# Designing a minibinder for a Dyadobacter DUF3168 protein

The target, a DUF3168 domain-containing protein from Dyadobacter: MKTALDQDTEIFKLLSVPGITSMISGAIYKEGRPSDSELEDLVINTITTGDGTRQFGVSNVNIYVKDISALIGGKQQFLANTARLITLTNLVKPLLEETDGDDFALWIESTRIVKEPEINQHFINIRIEFQFIN

The starting design, an 84-residue minibinder: SSASLAAVLESLMVEMFQESEDSAEFIEDLAEWLEKNGIDPEEAEALIDRAWDLIDFFDFDDPTGTPPQREKRRRRRRRLRRKS

Structure prediction before any mutation:
Amino acid sequence: MKTALDQDTEIFKLLSVPGITSMISGAIYKEGRPSDSELEDLVINTITTGDGTRQFGVSNVNIYVKDISALIGGKQQFLANTARLITLTNLVKPLLEETDGDDFALWIESTRIVKEPEINQHFINIRIEFQFIN
Amino acid sequence: SSASLAAVLESLMVEMFQESEDSAEFIEDLAEWLEKNGIDPEEAEALIDRAWDLIDFFDFDDPTGTPPQREKRRRRRRRLRRKS
Repeated sequence: MKTALDQDTEIFKLLSVPGITSMISGAIYKEGRPSDSELEDLVINTITTGDGTRQFGVSNVNIYVKDISALIGGKQQFLANTARLITLTNLVKPLLEETDGDDFALWIESTRIVKEPEINQHFINIRIEFQFIN
Repeated sequence: SSASLAAVLESLMVEMFQESEDSAEFIEDLAEWLEKNGIDPEEAEALIDRAWDLIDFFDFDDPTGTPPQREKRRRRRRRLRRKS
């Protein structure tokens, strides 16, 4: 039986490799990052855990990057740093794909870009499904 | 410098994409915007191709489904790309 902490920890172990940690300006967090962070952080949180009555779990990996600033029509606008978001996503996704644990299989369900206008950042939301083998 | 302009244009397309109801409408609106602003036809075509790549990358139209269902959606999007 997997708990939310177990799912977070499994994902944290998968992502805590030099290919990720040396490439981001921030850190990998479980369930939350510092509220004022402007760094490139990965945040793992679990939505649904598997139990004896359910065969799947759901977690997210959110990849944060601060916006770029551009003058458009004489006005400053804050836009997604799309190139950086894609670069980091391409580093993360292979580590999550085709990974099996002792009693589960894991795969990526979706990849979305989400705007956070109040902090001038965007994050990539990678939704991950666990299939429990029992 | 050239990467900076390309990065800004790509990010503007992402902003427009996030405000659109679906990918087909977004592509049509982008093409109209490029024409109205006099963007060179070769550059406009390259930008539209890039917009389709972003659509495929982000799974905008249907956030759920099994792996075969997601691949079916990607094939449908590629067919729409050919039409446009």

The site centres on a target helix bearing Thr82, Ile86, Thr89, Asn90 and Lys93. One neighbouring patch includes Ile68, Ala70, Leu79 and Ala80, and another comprises the strand from Glu109 to Ile113, together with Ile124. At the start, the binder's first helix reached from Ala70 to Ile113, Phe57 on its third helix lay against the target helix, and Phe58 and Asp59 in the following loop met the strands.

All structures and outcomes here come from computer prediction, and real binding may differ. Each trial was built on and compared with the working design, the best one up to that point.

## The first helix and the third helix with its loop

Trial 1 combined Glu10Ile, Phe58Val and Phe60Leu, and predicted affinity fell sharply. Binder Glu10 had rested against target Thr82, and Phe58 against target Ile113 and Ile124, while Phe60 had no stable partner. The variant could not be placed reliably, so its contacts are unknown. Valine may be too short to replace the ring at 58, but the trial cannot separate the changes.

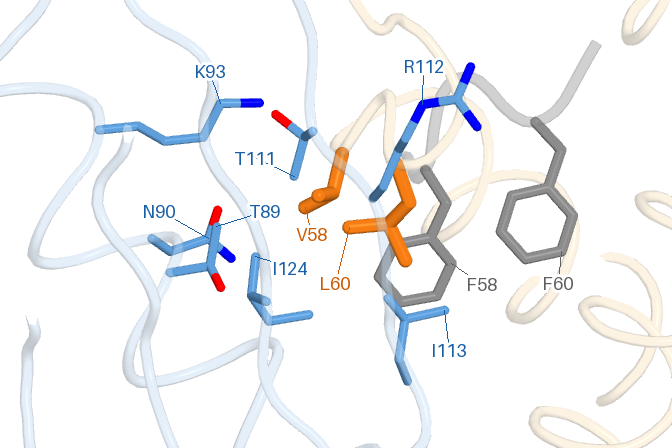
Phe58Val and Phe60Leu, overlaid on the earlier pose near target Thr111, Ile113 and Ile124, with old side chains gray, new ones orange and target residues blue. Only one of the repeated predictions is pictured each time, with dashes for its possible hydrogen bonds; a bond that most other predictions lack is treated as absent in the text.

Trial 2 made the single change Val8Ala, which was predicted to bind worse. Valine, on the binder's first helix, had touched target Ala70, and with alanine the binder's position became uncertain. A lone methyl group probably offers too little surface to this hydrophobic patch.

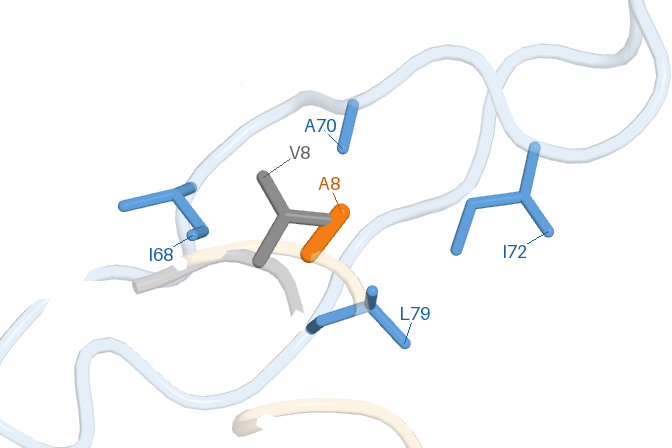
Val8Ala beside target Ile68, Ala70, Ile72 and Leu79.

In trial 3, Phe57Leu, predicted affinity rose greatly. Leucine kept the ring's contacts with target Ile86, Thr89 and Asn90, and its backbone gained a hydrogen bond to target Lys93. The binder also shifted: Val8 moved from target Ala70 to Leu79, Val14 reached Ala80, and the Glu10 backbone bonded to Thr82. Binder Leu12 lost target Leu79, and binder Glu15 lost its salt bridge to Lys115.

The smaller, more flexible leucine may have let the binder settle better against the target helix. This variant became the working design, with its Phe58 lying among target Thr89, Thr111, Arg112, Ile113 and Ile124.

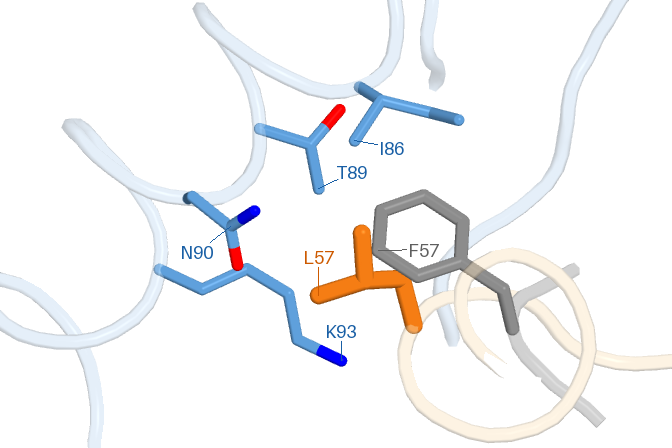
Phe57Leu with target Ile86, Thr89, Asn90 and Lys93.

## The loop facing the strands, and positions around it

Trial 4 introduced Ser1Asn, Phe58Thr and Glu71Leu, and predicted affinity was much lower. Binder Ser1 had only grazed target Ser69, and Glu71, on the fourth helix, had no lasting contact. No dependable pose emerged. Replacing the well-surrounded ring at 58 with a small polar side chain is the likeliest cause, although it was not isolated.

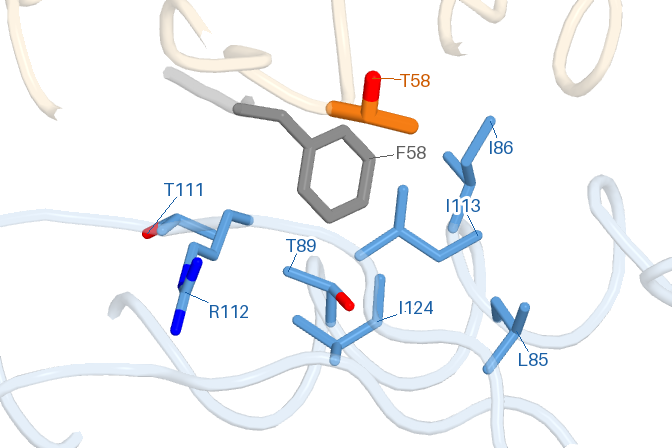
Phe58Thr near target Thr89, Thr111, Ile113 and Ile124.

With Glu10Met, Phe58Met and Glu71Ile, the trial 5 design was predicted to bind far worse. Its placement was unresolved, leaving no evidence that the methionines could take over Glu10's contact with target Thr82 or Phe58's with the strands. Methionine is hydrophobic but lacks a ring's flat, rigid face. That may matter at 58, though the other changes could also be responsible.

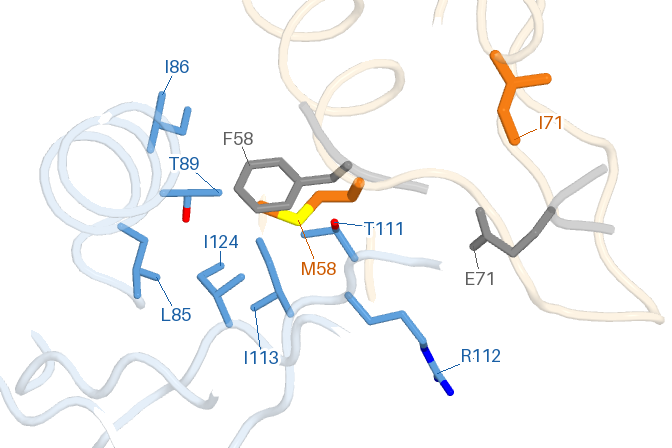
Phe58Met and Glu71Ile, with target Thr89, Thr111, Ile113 and Ile124 drawn.

Trial 6 changed one loop residue, Asp59Pro, and predicted affinity fell steeply. The aspartate had leaned on target Ser110 and hydrogen-bonded to the Thr111 backbone through both its own backbone and its side chain. Proline kept no stable contact, and the binder moved. It has neither a backbone NH nor a polar side chain, which plausibly makes it a poor partner for an exposed strand edge.

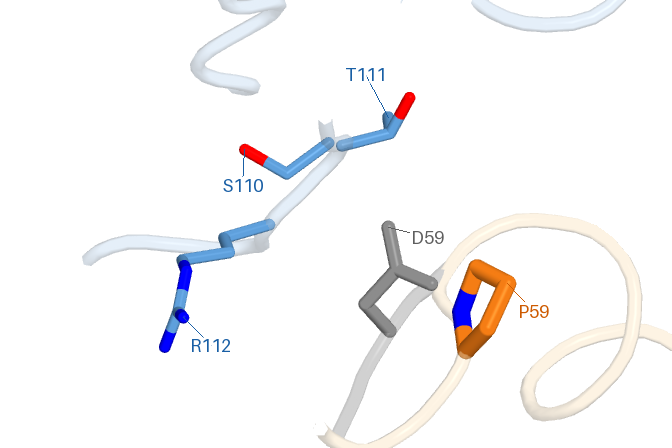
Asp59Pro next to target Ser110, Thr111 and Arg112.

Trial 7 brought together Gly65Glu, Pro68Ala and Arg75Ala, and predicted affinity stayed about the same. These loop and fourth-helix positions had no consistent target contact before or after. A salt bridge from binder Asp61 to target Arg112 disappeared, suggesting that it contributed little. The changes were not carried forward.

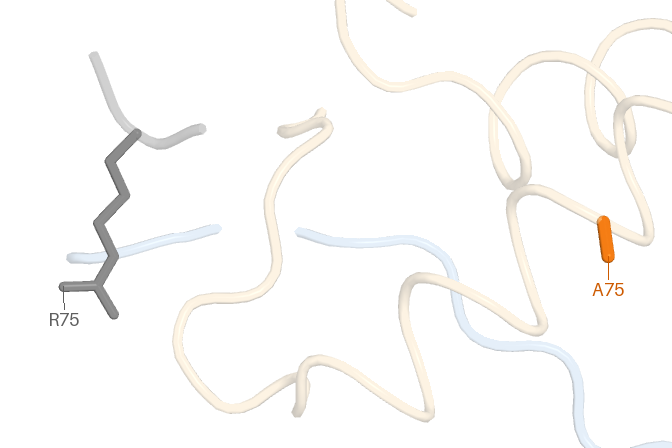
Arg75Ala, with the old binder overlaid on the new pose and no target residue near enough to draw.

Trial 8 paired Glu10Tyr and Phe58Ile with Arg75Phe, and the design was predicted to bind much worse. Arg75 had been clear of the interface, whereas Glu10 had met target Thr82 and Phe58 had bridged the target's helix and strands. The new complex was too uncertain to read. Isoleucine may cover the ring's site poorly, tyrosine may crowd Thr82, or both.

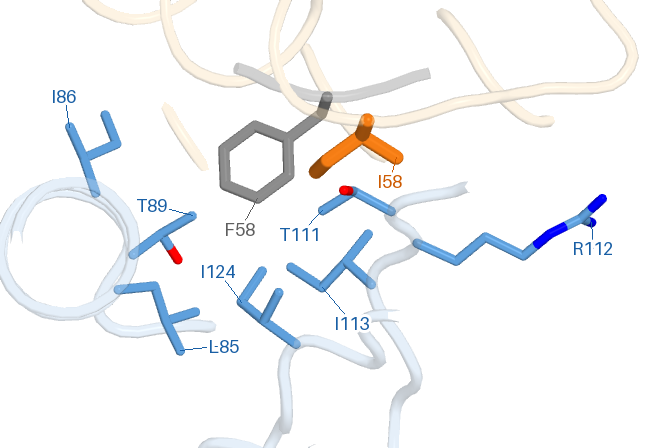
Phe58Ile among target Thr89, Thr111, Ile113 and Ile124.

After Ala3Phe, Val14His and Phe58Ser in trial 9, predicted affinity was far lower. Binder Ala3 had skimmed the patch around target Ile68 and Leu79, and Val14 had sat against Ala80, Thr82 and Ile113. The variant had no trustworthy pose. It put polar side chains at both 14 and 58, the hydrophobic positions that met target Ile113, and added bulk at 3, so several explanations remain open.

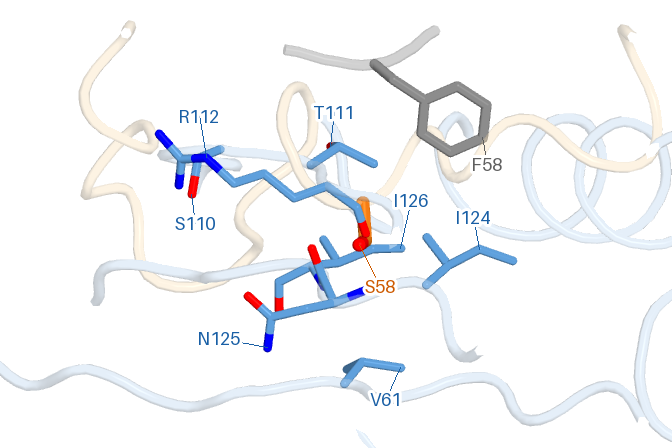
Phe58Ser, overlaid on the earlier pose near target Thr111, Arg112 and Ile124.

## The first helix beside Leu79 and Thr82

Trial 10 tested Glu10Val alone, and predicted affinity dropped by a large margin. Glutamate had lain against target Thr82 and hydrogen-bonded to it through the backbone, while the valine variant could not be positioned with confidence. Valine has the same backbone atoms, so that bond does not itself explain the result. This spot may prefer a polar, helix-friendly side chain. That would fit the trials containing isoleucine, methionine and tyrosine here, although each also replaced Phe58.

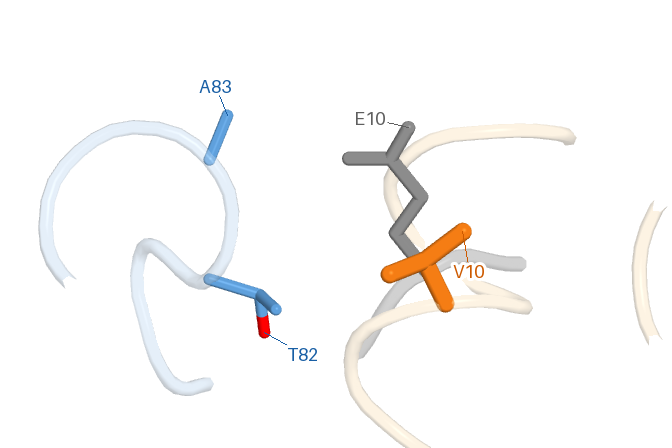
Glu10Val beside target Thr82 and Ala83.

Trial 11 made Ala7Gln, Val8Ile and Val14Leu, and predicted affinity rose. Gln7 settled against target Ile68, which alanine had only brushed, and Ile8 kept the contact with Leu79. Leu14 retained target Ile113 but gave up Ala80 and Thr82. Longer side chains may fit this surface better, and glutamine and leucine both suit a helix, but the gain belongs to the group. All three changes entered the working design.

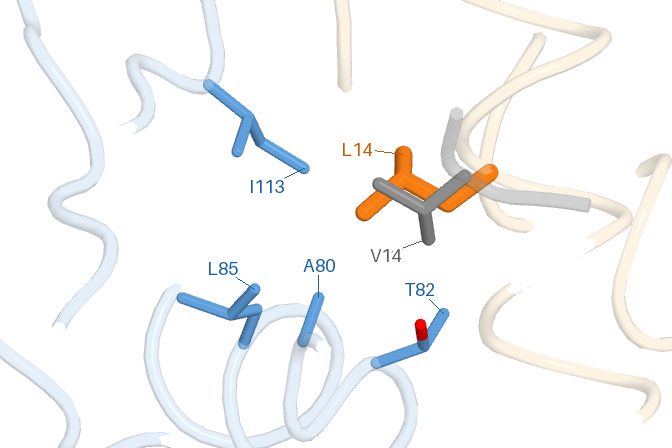
Val14Leu with target Ala80, Thr82, Leu85 and Ile113.

## The fourth helix, the loop and position 8

In trial 12, Leu80Ile in the binder's fourth helix left predicted affinity essentially unchanged. The pose shifted, but neither side chain held any contact with the target, so this conservative swap had little to act on. Leu80 stayed.

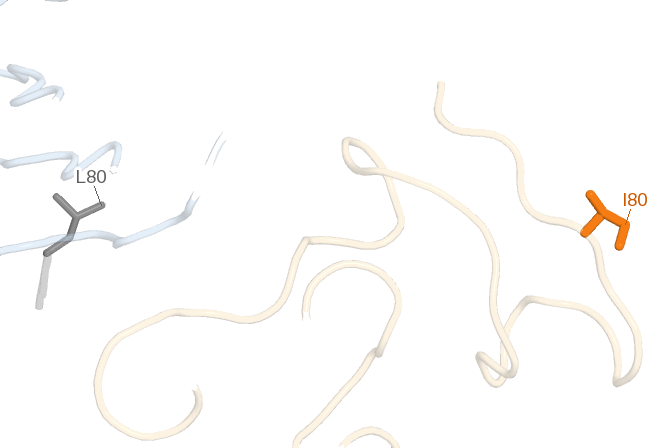
Leu80Ile, with the old binder superimposed on the new pose and no target residue in range.

Trial 13 combined Phe58Thr, Lys72Tyr and Arg79Lys, and the design was predicted to bind worse. Binder positions 72 and 79 remained off the interface. Of the ring's partners, Thr58 kept only target Thr111. The binder shifted, and Asp59 lost both its contact with target Ser110 and its hydrogen bonds to Thr111. This suggests that the ring also holds the loop where its neighbour can bond to the strand, though Phe58Thr was not tested alone.

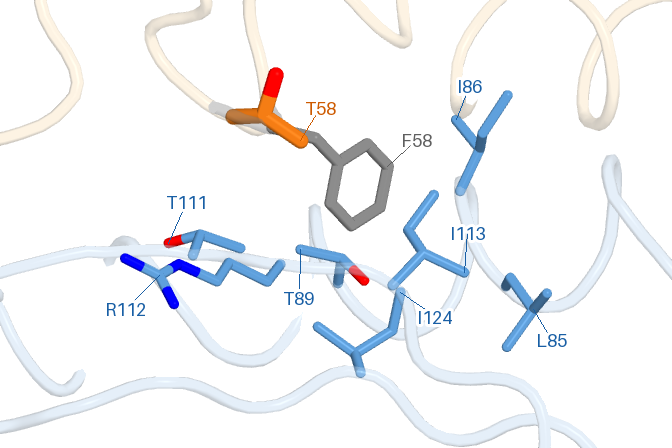
Phe58Thr with target Thr89, Thr111, Arg112, Ile113 and Ile124.

With Gln69Tyr in trial 14, predicted affinity held roughly level. The glutamine, on the binder's fourth helix, had made only a glancing contact with target Glu109. The pose moved and tyrosine found no regular partner, so the original contact seems to have been dispensable. Gln69 was retained.

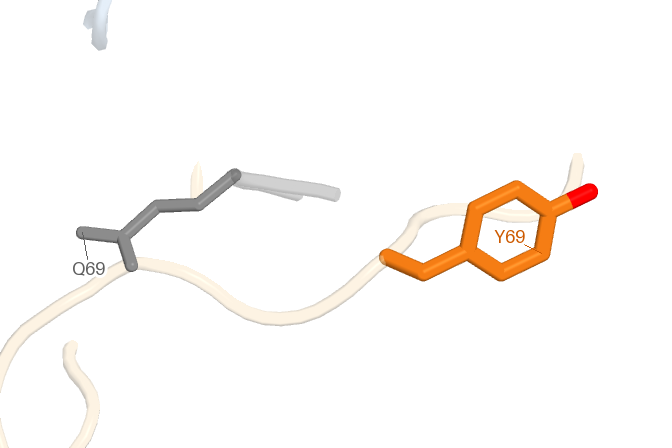
Gln69Tyr, with the old binder overlaid on the new pose and no target residue close enough to show.

Trial 15 restored the starting residue with Ile8Val, and the design was predicted to bind about as well. Both branched side chains rested on target Leu79. Isoleucine's extra carbon therefore appears unimportant, which points to Gln7, Leu14 or both as the source of the gain in trial 11. The working design kept Ile8.

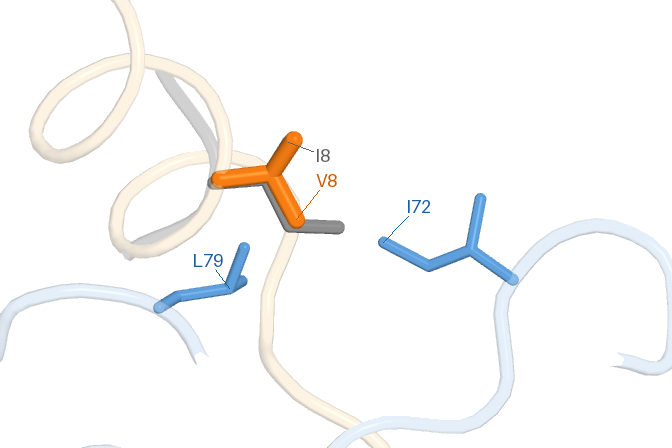
Ile8Val next to target Ile72 and Leu79.

Trial 16 made Phe58Pro alone, and predicted affinity was much lower. In a shifted pose, proline lay against target Ile86 and Thr89, with a backbone hydrogen bond to Lys93, and the ring's strand contacts were gone. Binder Ala3 gained a backbone bond with target Ser69, Ile8 reached Ala70, and Leu14 reached Thr82. However, binder Glu10 and Gln18 lost their hydrogen bonds to Thr82 and Ile113, and Asp53 left Ile86. The new contacts apparently could not make up for these losses. Like the other replacements at 58, proline lacks the ring's broad face.

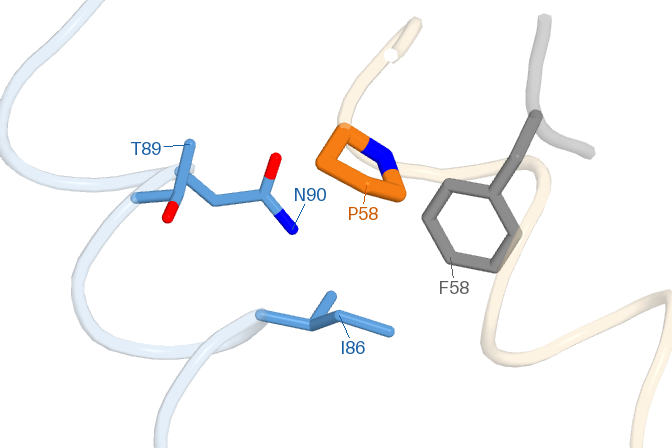
Phe58Pro, with the old binder overlaid on the new pose, near target Ile86, Thr89 and Asn90.

## The whole interface

The best design was that of trial 11, carrying Ala7Gln, Val8Ile, Val14Leu and Phe57Leu. Its interface was modelled with confidence, and it was predicted to bind far better than the start.

Its sequence: SSASLAQILESLMLEMFQESEDSAEFIEDLAEWLEKNGIDPEEAEALIDRAWDLIDLFDFDDPTGTPPQREKRRRRRRRLRRKS

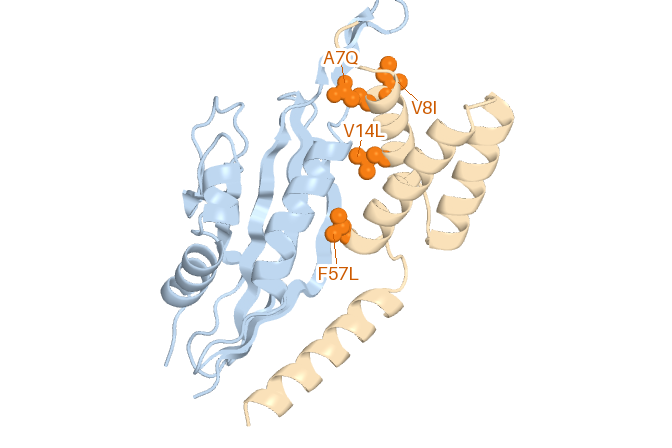
The final complex, with the target pale blue, the binder pale orange and side chains that differ from the start as orange spheres.

Against the target helix, the predictions favor leucine over phenylalanine at binder position 57, with Arg50, Asp53 and Leu54 also covering target Ile86. They favor keeping Phe58 between target Thr89 and the strand residues around Ile113 and Ile124. Every variant without that ring fared worse, although only proline was tested alone and no other aromatic was tried. Next to it, they favor Asp59 bonding to the target Thr111 backbone, with the Phe60 backbone bonding to Arg112.

Along the first helix, they favor valine or isoleucine at 8 against target Leu79, glutamate at 10 beside Thr82, and the combination of Gln7 on Ile68 with Leu14 on Ile113. Binder Ser11 and Gln18, never varied, supply hydrogen bonds to the backbones of target Ala80 and Ile113.

The predictions disfavor alanine at 8, valine at 10, proline at 58 or 59 and, less certainly, other non-aromatic residues at 58 or hydrophobic ones at 10. The changes tried in the fourth helix offered no predicted gain.